A lone phenylalanine, lying between a cluster of aspartates and a largely nonpolar patch, distinguished the site on the target, a bacterial polymerase nucleotidyl transferase domain-containing protein. A nanobody (VHH) directed at this site was mutated in successive rounds, and each variant was compared with the baseline, the best design up to that point. All structures and effects were computational predictions, and none was confirmed by experiment.

Target sequence: MDKEKIIKILRDNRPLLARHHVRSLSVFGSVVRGKVGPSSDIDVLVEFEPGAAVGLFEFMRLKRELSELLGMEVDLGTPDALHPALRDDILREAVHVA

Starting nanobody: QVQLQESGGGLVQAGGSLRLSCTVSGRLSSSSTIGWFRQAAGKGREFVAAMLWSLGYTYHTDSVKGRFTISKDSAKNTMYLQMNSLKPEDTAVYYCAHHRSRFEPWIAEQYSNWGQGTQVTVSS

The predicted pose of the binder on its target:
């Protein structure tokens, strides 16, 4: 599955993203580098709407639902959950998808 | 299932060096992180360093930055922790561990697979 197909699937499912208070999604890692293989996870950065109270259960549900949509395991997190030393490099390579 | 085995611990004088190895068996995902933690007697496990396996990005806790270097040999599925300028406060059991995520690699509770540990003792 390539970057363009992932973007299309996520865009076709914006109501799901809105239901989870998602302001934006981006992809990075092997998807952006064109190295998706059988053991690949889809690396996804999420930002939620300001003031949204997204707890652990809703976060895990979003992760599971995204994995089901893409047919691949999704590694989901916010930018501040990345180590500060690596955050800039990852944000520079990330591609906005929805 | 991912399994990990540490080796290379031992006794060394302050200012000396050791290189720890972590051999990984099983299948890693593209989001896998392999981390080093340490546990001094009577204390909890603290984060030392980690590598985002597929991307090769590395990072270290502040107290070891500049002294410890993490690297890998992909052909051998082995991660190394080169420890230089060792201090008595570096004395601990060192563990390598696997976390199937790039996020929050400094949190020991997120890691699902752990090695048995290797003792590092630094005498003054």
């Amino acid at each position: 599955m390539d970057k363009e197909k992932i973007i299309k699937i996520l865009r076709d499912n914006r109501p799901l993203l809105a239901r989870h208070h998602v302001r934006s999604l981006s992809v990075f890692g092997s998807v952006v580098r064109g190295k998706v293989g059988p053991s690949s996870d889809i690396d996804v950065l999420v930002e939620f709407e300001p003031g949204a109270a997204v707890g652990l259960f809703e976060f895990m549900r979003l992760k599971r639902e995204l994995s089901e949509l893409l047919g691949m395991e999704v590694d989901l997190g916010t930018p501040d959950a990345l180590h500060p030393a690596l955050r800039d490099d990852i944000l520079r390579e990330a591609v906005h998808v929805a | 299932q991912v399994q990990l085995q540490e080796s290379g611990g031992g006794l060394v004088q302050a200012g000396g060096s050791l290189r720890l190895s972590c051999t990984v068996s099983g299948r890693l995902s593209s989001s896998s992180t392999i981390g080093w933690f340490r546990q001094a007697a009577g204390k909890g496990r603290e984060f030392v360093a980690a590598m985002l396996w597929s991307l090769g990005y590395t990072y270290h806790t502040d107290s070891v930055k500049g002294r410890f270097t993490i690297s890998k040999d992909s052909a051998k599925n082995t991660m190394y922790l080169q420890m230089n300028s060792l201090k008595p406060e570096d004395t601990a059991v060192y563990y390598c561990a696997h976390h199937r995520s790039r996020f929050e690699p400094w949190i020991a509770e997120q890691y699902s697979n752990w090695g048995q540990g290797t003792q590092v003792t630094v005498s003054s």

Residues were numbered sequentially along each chain, not by an antibody scheme. In the starting model, the binder's CDR1 and the beginning of CDR3 faced target Asp41, Asp43 and Asp75. CDR3 continued across target Phe28 and the stretch from Leu76 to His83, while CDR2 rested on target Leu86.

## Round 1: Ser54Asp

The CDR2 mutation Ser54Asp was computed to be favorable and entered the baseline. Neither serine nor aspartate held a consistent contact with the target, but the adjacent binder Leu55 now lay against target Gly29. The benefit may therefore have been indirect, arising from a small adjustment of the loop.

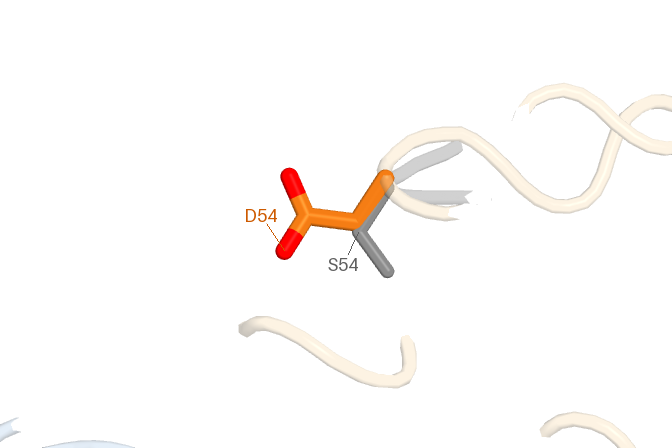
Ser54Asp, with the old side chain in gray and the new in orange; target residues, blue in the close-ups, were too distant to be drawn here. Each close-up shows one of several predicted models, with close polar atoms joined by dashes; only those that persist from model to model count as bonds in the text.

## Round 2: Tyr57Gln

Tyr57Gln, also in CDR2, was computed to be neutral and was not kept. The tyrosine had leaned on Leu86 and Asp89 of a target helix and hydrogen-bonded to its Glu93. Glutamine retained only the Leu86 contact, and binder Leu55 left target Gly29, suggesting that the lost interactions contributed little by themselves.

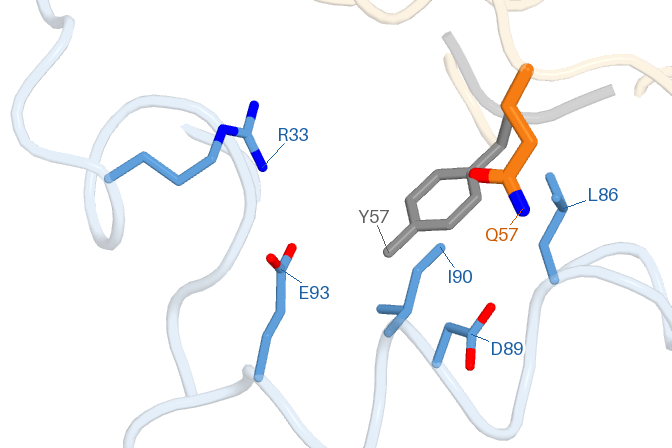
Tyr57Gln with target Arg33, Leu86, Asp89, Ile90 and Glu93.

## Round 3: Arg27Lys + Tyr57Trp

Arg27Lys + Tyr57Trp made no appreciable computed difference, so the baseline stood. In CDR1, lysine gave up the arginine's glancing contact with target Ser39. Tryptophan covered target Leu86, Asp89 and Ile90 but lacked the hydrogen bond to Glu93, and binder Leu55 again left target Gly29. The helix face seemed to accept quite different side chains.

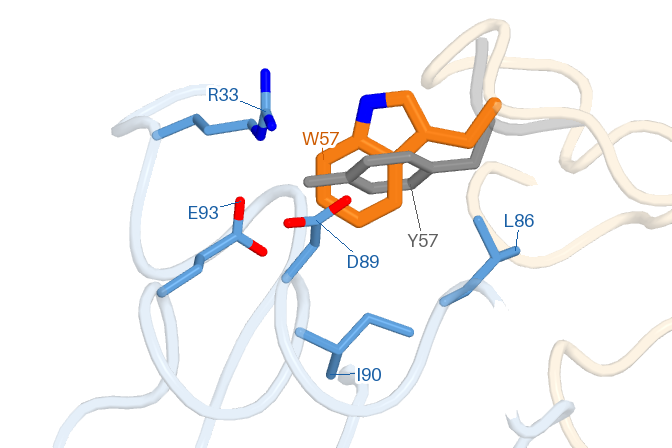
Tyr57Trp with target Arg33, Leu86, Asp89, Ile90 and Glu93.

## Round 4: Ser31Ala + Tyr59Asn

Ser31Ala + Tyr59Asn was computed to be strongly unfavorable. In the baseline, Ser31 of CDR1 sat against target Asp41 and Asp75, and Tyr59 of CDR2 covered target His83 and Leu86. The variant could not be placed reliably on the target. Removing a hydroxyl beside the acids, removing an aromatic ring, or both could have been responsible.

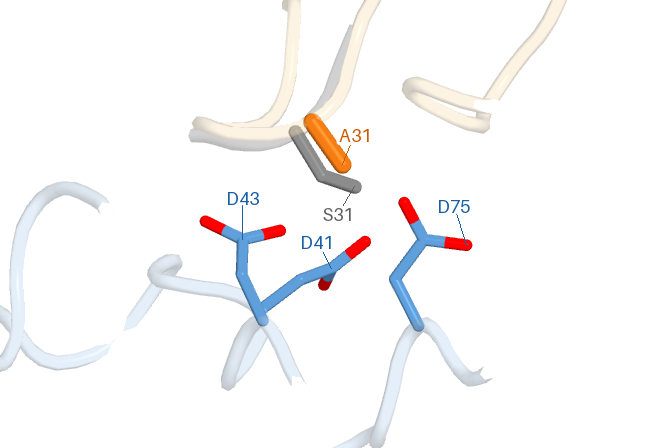
Ser31Ala with target Asp41, Asp43 and Asp75.

## Round 5: Tyr59Asn + Trp106Ser

A large unfavorable effect was also computed for Tyr59Asn + Trp106Ser, and the binding mode became uncertain. Trp106 of CDR3 had rested on target Ala81, Leu82 and His83, sharing the histidine with binder Tyr59. Small polar residues probably could not cover this surface as the two rings had, although their separate costs were not resolved.

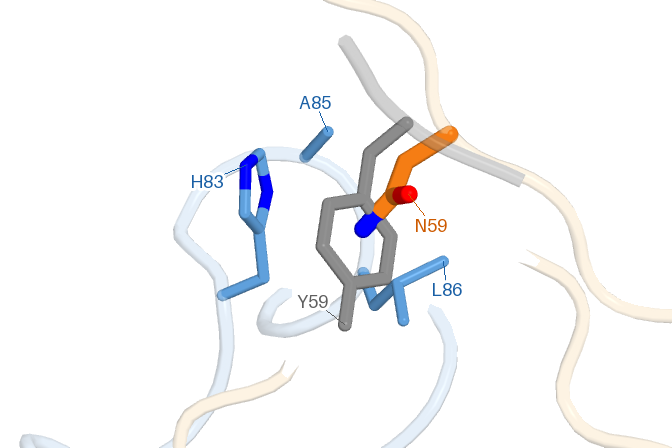
Tyr59Asn with target His83, Ala85 and Leu86.

## Round 6: Tyr57Lys + Phe103Ser

Tyr57Lys + Phe103Ser was computed to be highly unfavorable and gave no dependable complex. Phe103 of CDR3 had occupied a pocket formed by target Phe28, Leu45, Asp75, Leu76, Gly77, Ala81 and Leu82. Serine would leave this mostly hydrophobic space unfilled. Given the earlier tolerance at binder position 57, that was the likelier cause, though a lysine against the target helix may have contributed.

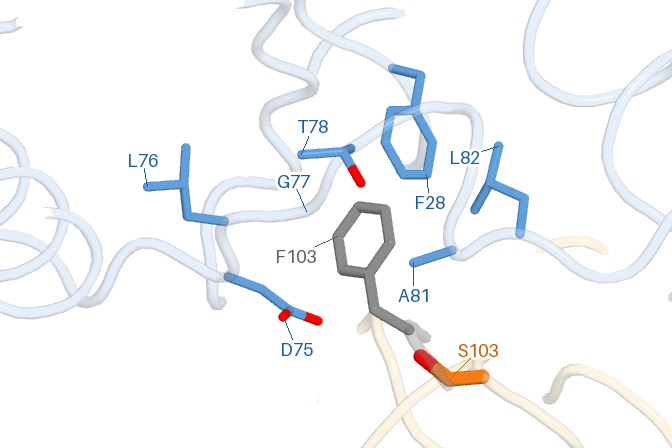
Phe103Ser with target Phe28, Asp75 to Thr78, Ala81 and Leu82.

## Round 7: Arg27His

The computed effect of Arg27His in CDR1 was negligible, and arginine was retained. Both side chains only grazed target Ser39, consistent with a peripheral position where a full positive charge offered little.

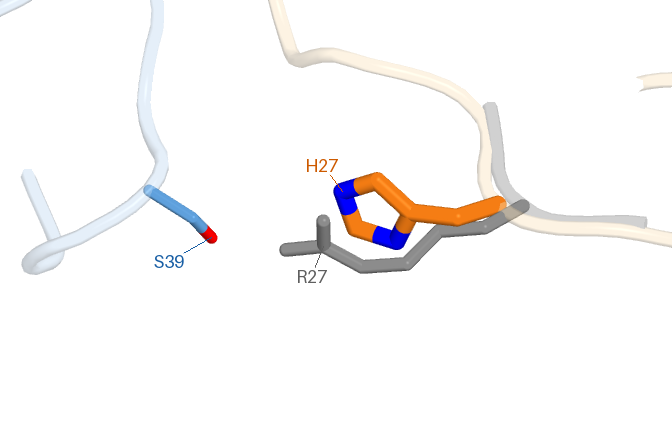
Arg27His with target Ser39.

## Round 8: Ser29Arg + Phe103Val

Together, Ser29Arg + Phe103Val were computed to be very unfavorable, leaving the nanobody without a trustworthy placement. Ser29 of CDR1 had hydrogen-bonded to target Asp41, and arginine, despite its complementary charge, may have been too long to replace it. Valine was hydrophobic but probably too short to fill the pocket beside target Phe28. Either mutation could have explained the loss.

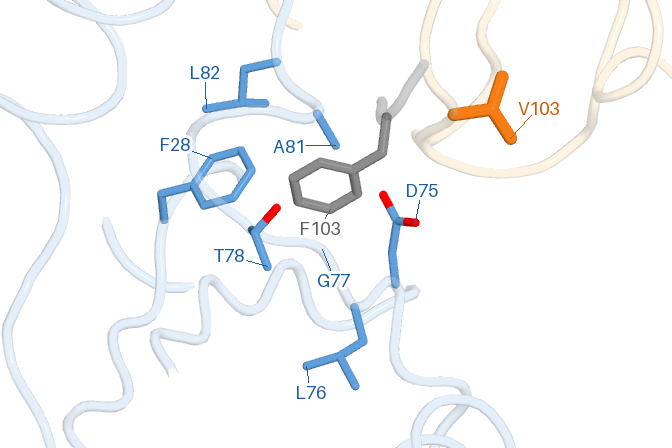
Phe103Val, superimposed on the baseline pose, with target Phe28, Asp75 to Thr78, Ala81 and Leu82.

## Round 9: Arg100Ile

On its own, Arg100Ile in CDR3 was computed to be strongly unfavorable. The arginine had formed a salt bridge with target Asp41, and no reliable arrangement emerged for the variant. A branched hydrocarbon offers a carboxylate neither charge nor hydrogen bonds, which plausibly made it a poor partner for this acidic loop.

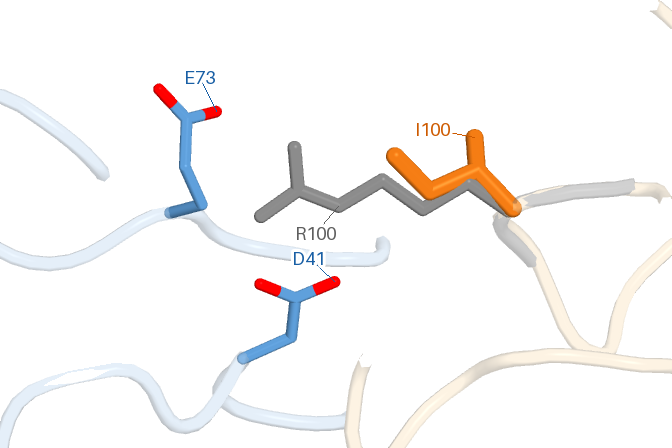
Arg100Ile with target Asp41 and Glu73.

## Round 10: Tyr59Asp

Tyr59Asp was computed to be severely unfavorable, with no well-defined complex. Unlike the earlier pairs, this mutation isolated the sensitivity of binder position 59. The ring's contact with target His83 and Leu86 was presumably important, and a short polar replacement, whether aspartate or asparagine, would be unlikely to reproduce it.

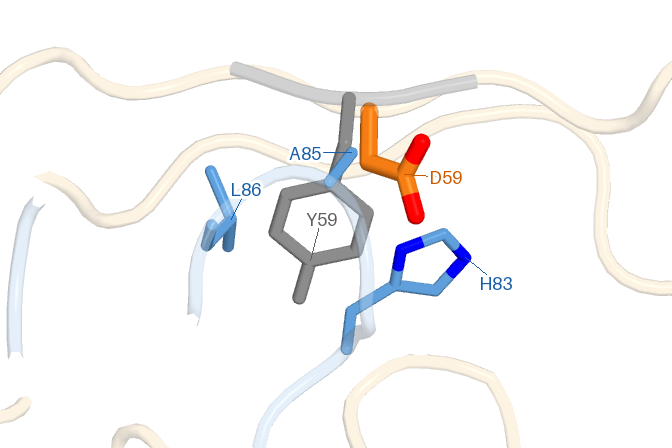
Tyr59Asp with target His83, Ala85 and Leu86.

## Round 11: Arg100Ser

Arg100Ser was computed to be unfavorable, though less so than isoleucine had been. The salt bridge to target Asp41 gave way to a marginal contact. Both replacements thus pointed to the value of the positive charge, with the small, polar serine perhaps easier to accommodate beside the acid.

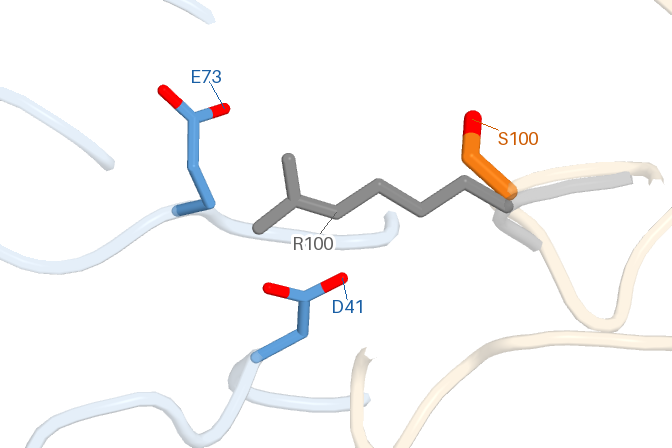
Arg100Ser with target Asp41 and Glu73.

## Round 12: Phe103Gly

For Phe103Gly, the computed outcome was strongly unfavorable. With no side chain to enter the pocket lined by target Phe28, Leu76 and Leu82, the nanobody had no convincing position. This single mutation supported an anchoring role for the ring, although glycine may also have loosened CDR3.

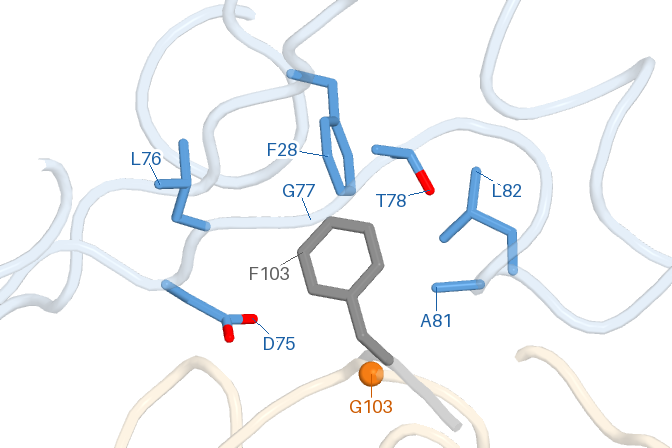
Phe103Gly, superimposed on the baseline pose, with target Phe28, Asp75 to Thr78, Ala81 and Leu82.

## Round 13: Ile34Met + Arg102Lys

Ile34Met + Arg102Lys was computed to be strongly favorable, and both mutations joined Ser54Asp in the baseline. In CDR3, lysine reproduced the arginine's interactions, lying against target Phe28 and Asp43, with a salt bridge to Asp43 and a backbone hydrogen bond to Asp75. Position 34 in CDR1 had no persistent target contact before or after.

The contacts did not explain the gain, particularly as binder Asp54 now approached the like-charged target Asp43. Lysine may have fitted better, or methionine may have altered the nanobody's internal packing, but neither was tested alone.

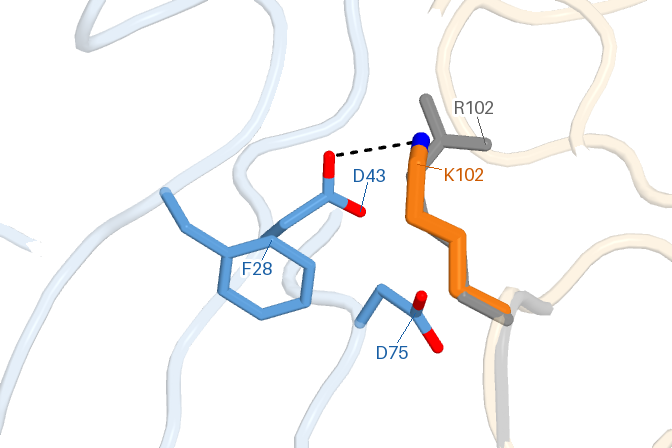
Arg102Lys with target Phe28, Asp43 and Asp75.

## Round 14: Ser31His

Against the new baseline, Ser31His was computed to be highly unfavorable. The serine had been tucked against target Asp41 and Asp75 while hydrogen-bonding to Asp43. No credible complex was obtained with histidine, whose ring was probably too bulky for the space among these carboxylates.

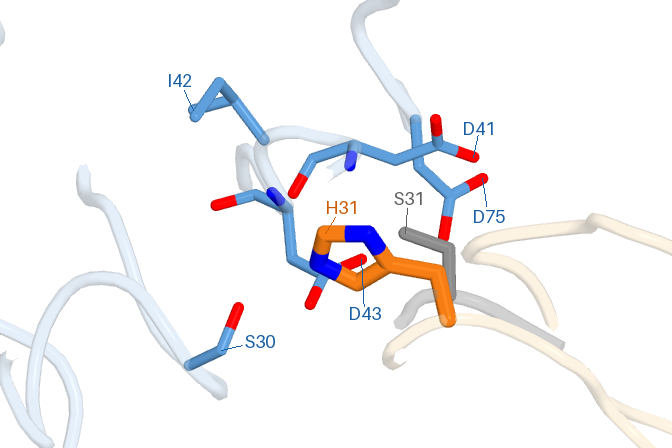
Ser31His, superimposed on the baseline pose, with target Ser30, Asp41, Ile42, Asp43 and Asp75.

## Round 15: Pro105Ser

Pro105Ser in CDR3 was computed to be favorable and was carried forward. Proline had only brushed target Ala81 and His83, and serine made no lasting contact, while binder Arg27 settled more closely on target Ser39. Releasing proline's backbone constraint may have helped the neighboring residues, but the local contacts offered no direct explanation.

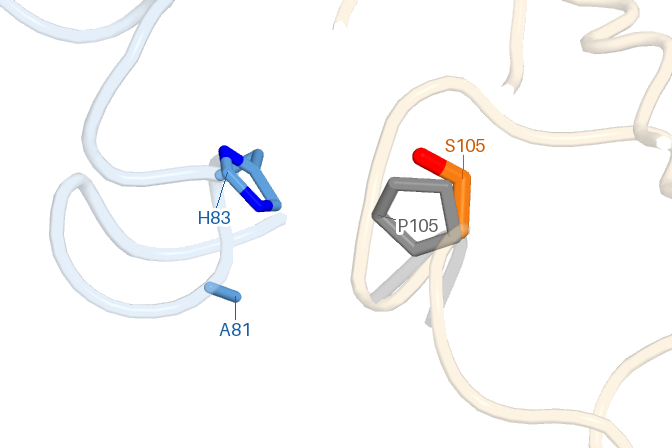
Pro105Ser with target Ala81 and His83.

## Round 16: Glu104Gln

Glu104Gln was computed to be neutral and was not adopted. Both residues lay against target Ala81 and shared a main-chain hydrogen bond with it. This CDR3 position apparently worked through its backbone and shape, with little need for charge.

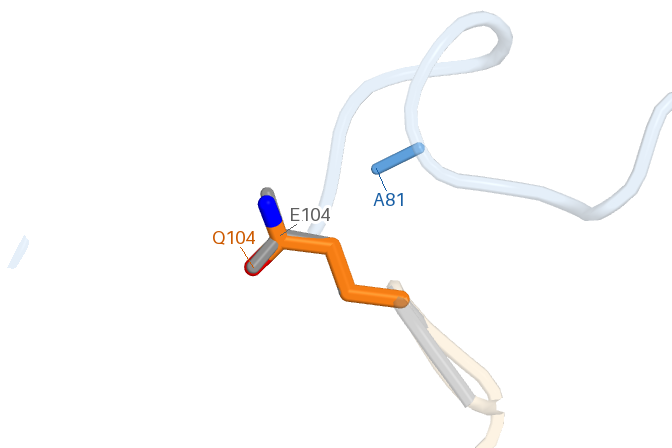
Glu104Gln with target Ala81.

## Round 17: Phe103Ile + Trp106Phe

The pair Phe103Ile + Trp106Phe was computed to be very unfavorable, and its binding geometry was unresolved. Both positions stayed hydrophobic, so that property alone seemed insufficient. Isoleucine lacked a flat ring for the pocket, and phenylalanine offered less surface to target Ala81, Leu82 and His83; either could have mattered.

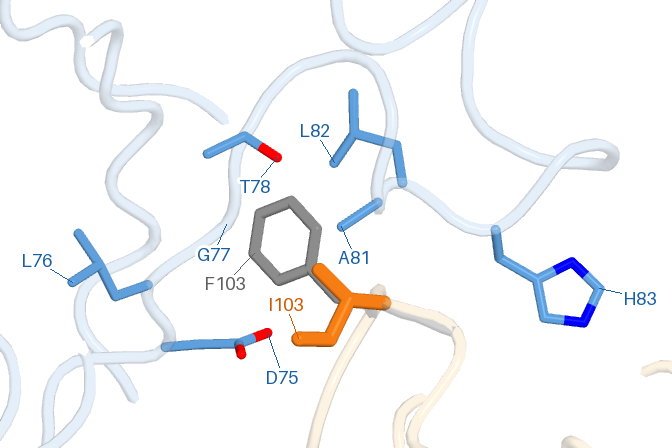
Phe103Ile with target Asp75 to Thr78 and Ala81 to His83.

## Round 18: Leu55Gly + Trp106Pro

Leu55Gly + Trp106Pro had a large unfavorable computed effect. Leu55 of CDR2 had contacted target Gly29 and Arg33, with a backbone hydrogen bond to the latter, and binder Trp106 had covered target Ala81 to His83. Neither replacement engaged the target consistently.

Elsewhere, binder Tyr57 lost its packing against target Leu86 and Ile90, binder Arg27 lost that against target Ser39, and binder Lys102 approached the like-charged target Arg33. The disturbance appeared to spread across the interface and could not be assigned to one mutation.

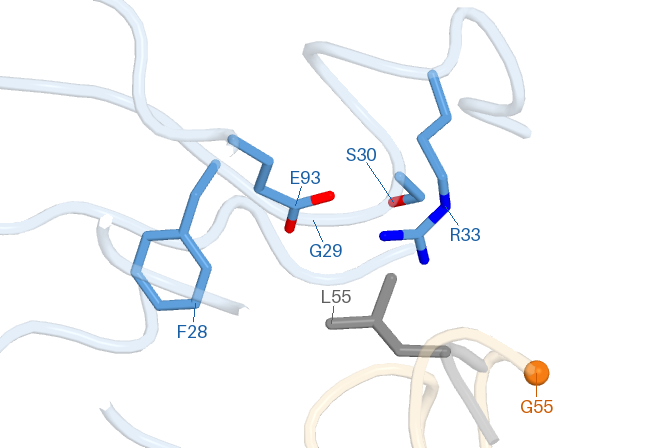
Leu55Gly with target Phe28, Gly29, Ser30, Arg33 and Glu93.

## Round 19: Phe103Tyr

Phe103Tyr was computed to be about equivalent to the baseline, which remained unchanged. Tyrosine preserved the pocket contacts and added a hydrogen bond to the backbone of target Val44. Binder Leu55 gained target Phe28, while binder Arg27 no longer packed against target Ser39. The aromatic ring seemed to be what mattered, with the new bond perhaps only repaying the cost of burying a hydroxyl.

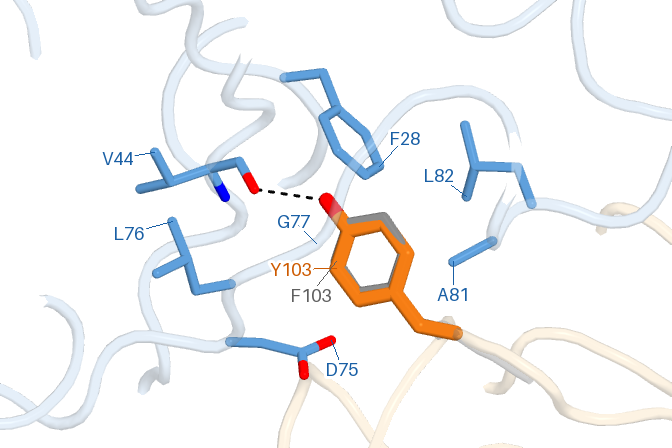
Phe103Tyr with target Phe28, Val44, Asp75 to Gly77, Ala81 and Leu82.

## The resulting design

The best design carried Ile34Met + Ser54Asp + Arg102Lys + Pro105Ser. It was computed to be far more favorable than the starting nanobody, and its interface was predicted with confidence. In this model binder Asp54, initially out of contact, hydrogen-bonded to target Ser30.

Final nanobody: QVQLQESGGGLVQAGGSLRLSCTVSGRLSSSSTMGWFRQAAGKGREFVAAMLWDLGYTYHTDSVKGRFTISKDSAKNTMYLQMNSLKPEDTAVYYCAHHRSKFESWIAEQYSNWGQGTQVTVSS

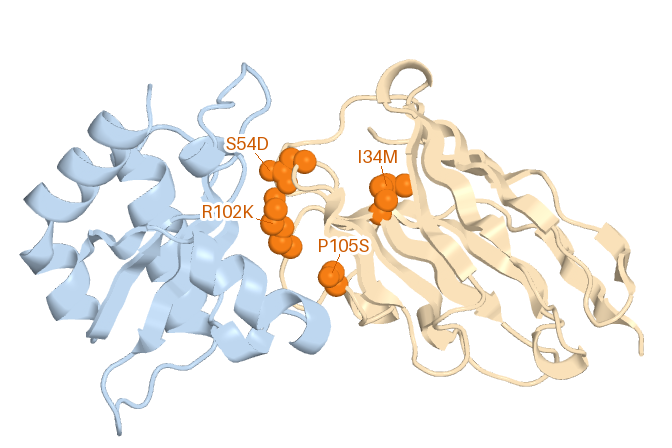
The final complex, with the target in pale blue, the binder in pale orange and the mutated side chains as orange spheres.

## What the predictions favored

On the nonpolar side of the site, the predictions favored phenylalanine or tyrosine at binder position 103, filling the pocket beside target Phe28, and tyrosine at 59, covering target His83 and Leu86. Binder Trp106 and Leu55 also appeared worth preserving, though they were changed only in paired mutations.

At the target's aspartates, the preferred binder residues were arginine at 100, lysine at 102 (introduced together with methionine at 34) and small hydrogen-bonding serines in CDR1, particularly at 31. Aspartate at 54 and serine at 105 were beneficial, whereas positions 27, 57 and 104 accepted some substitutions without gain. The changes to avoid, according to the models, were replacing the central aromatic rings with smaller side chains, removing the positive charge facing target Asp41, and adding bulk within the aspartate cluster.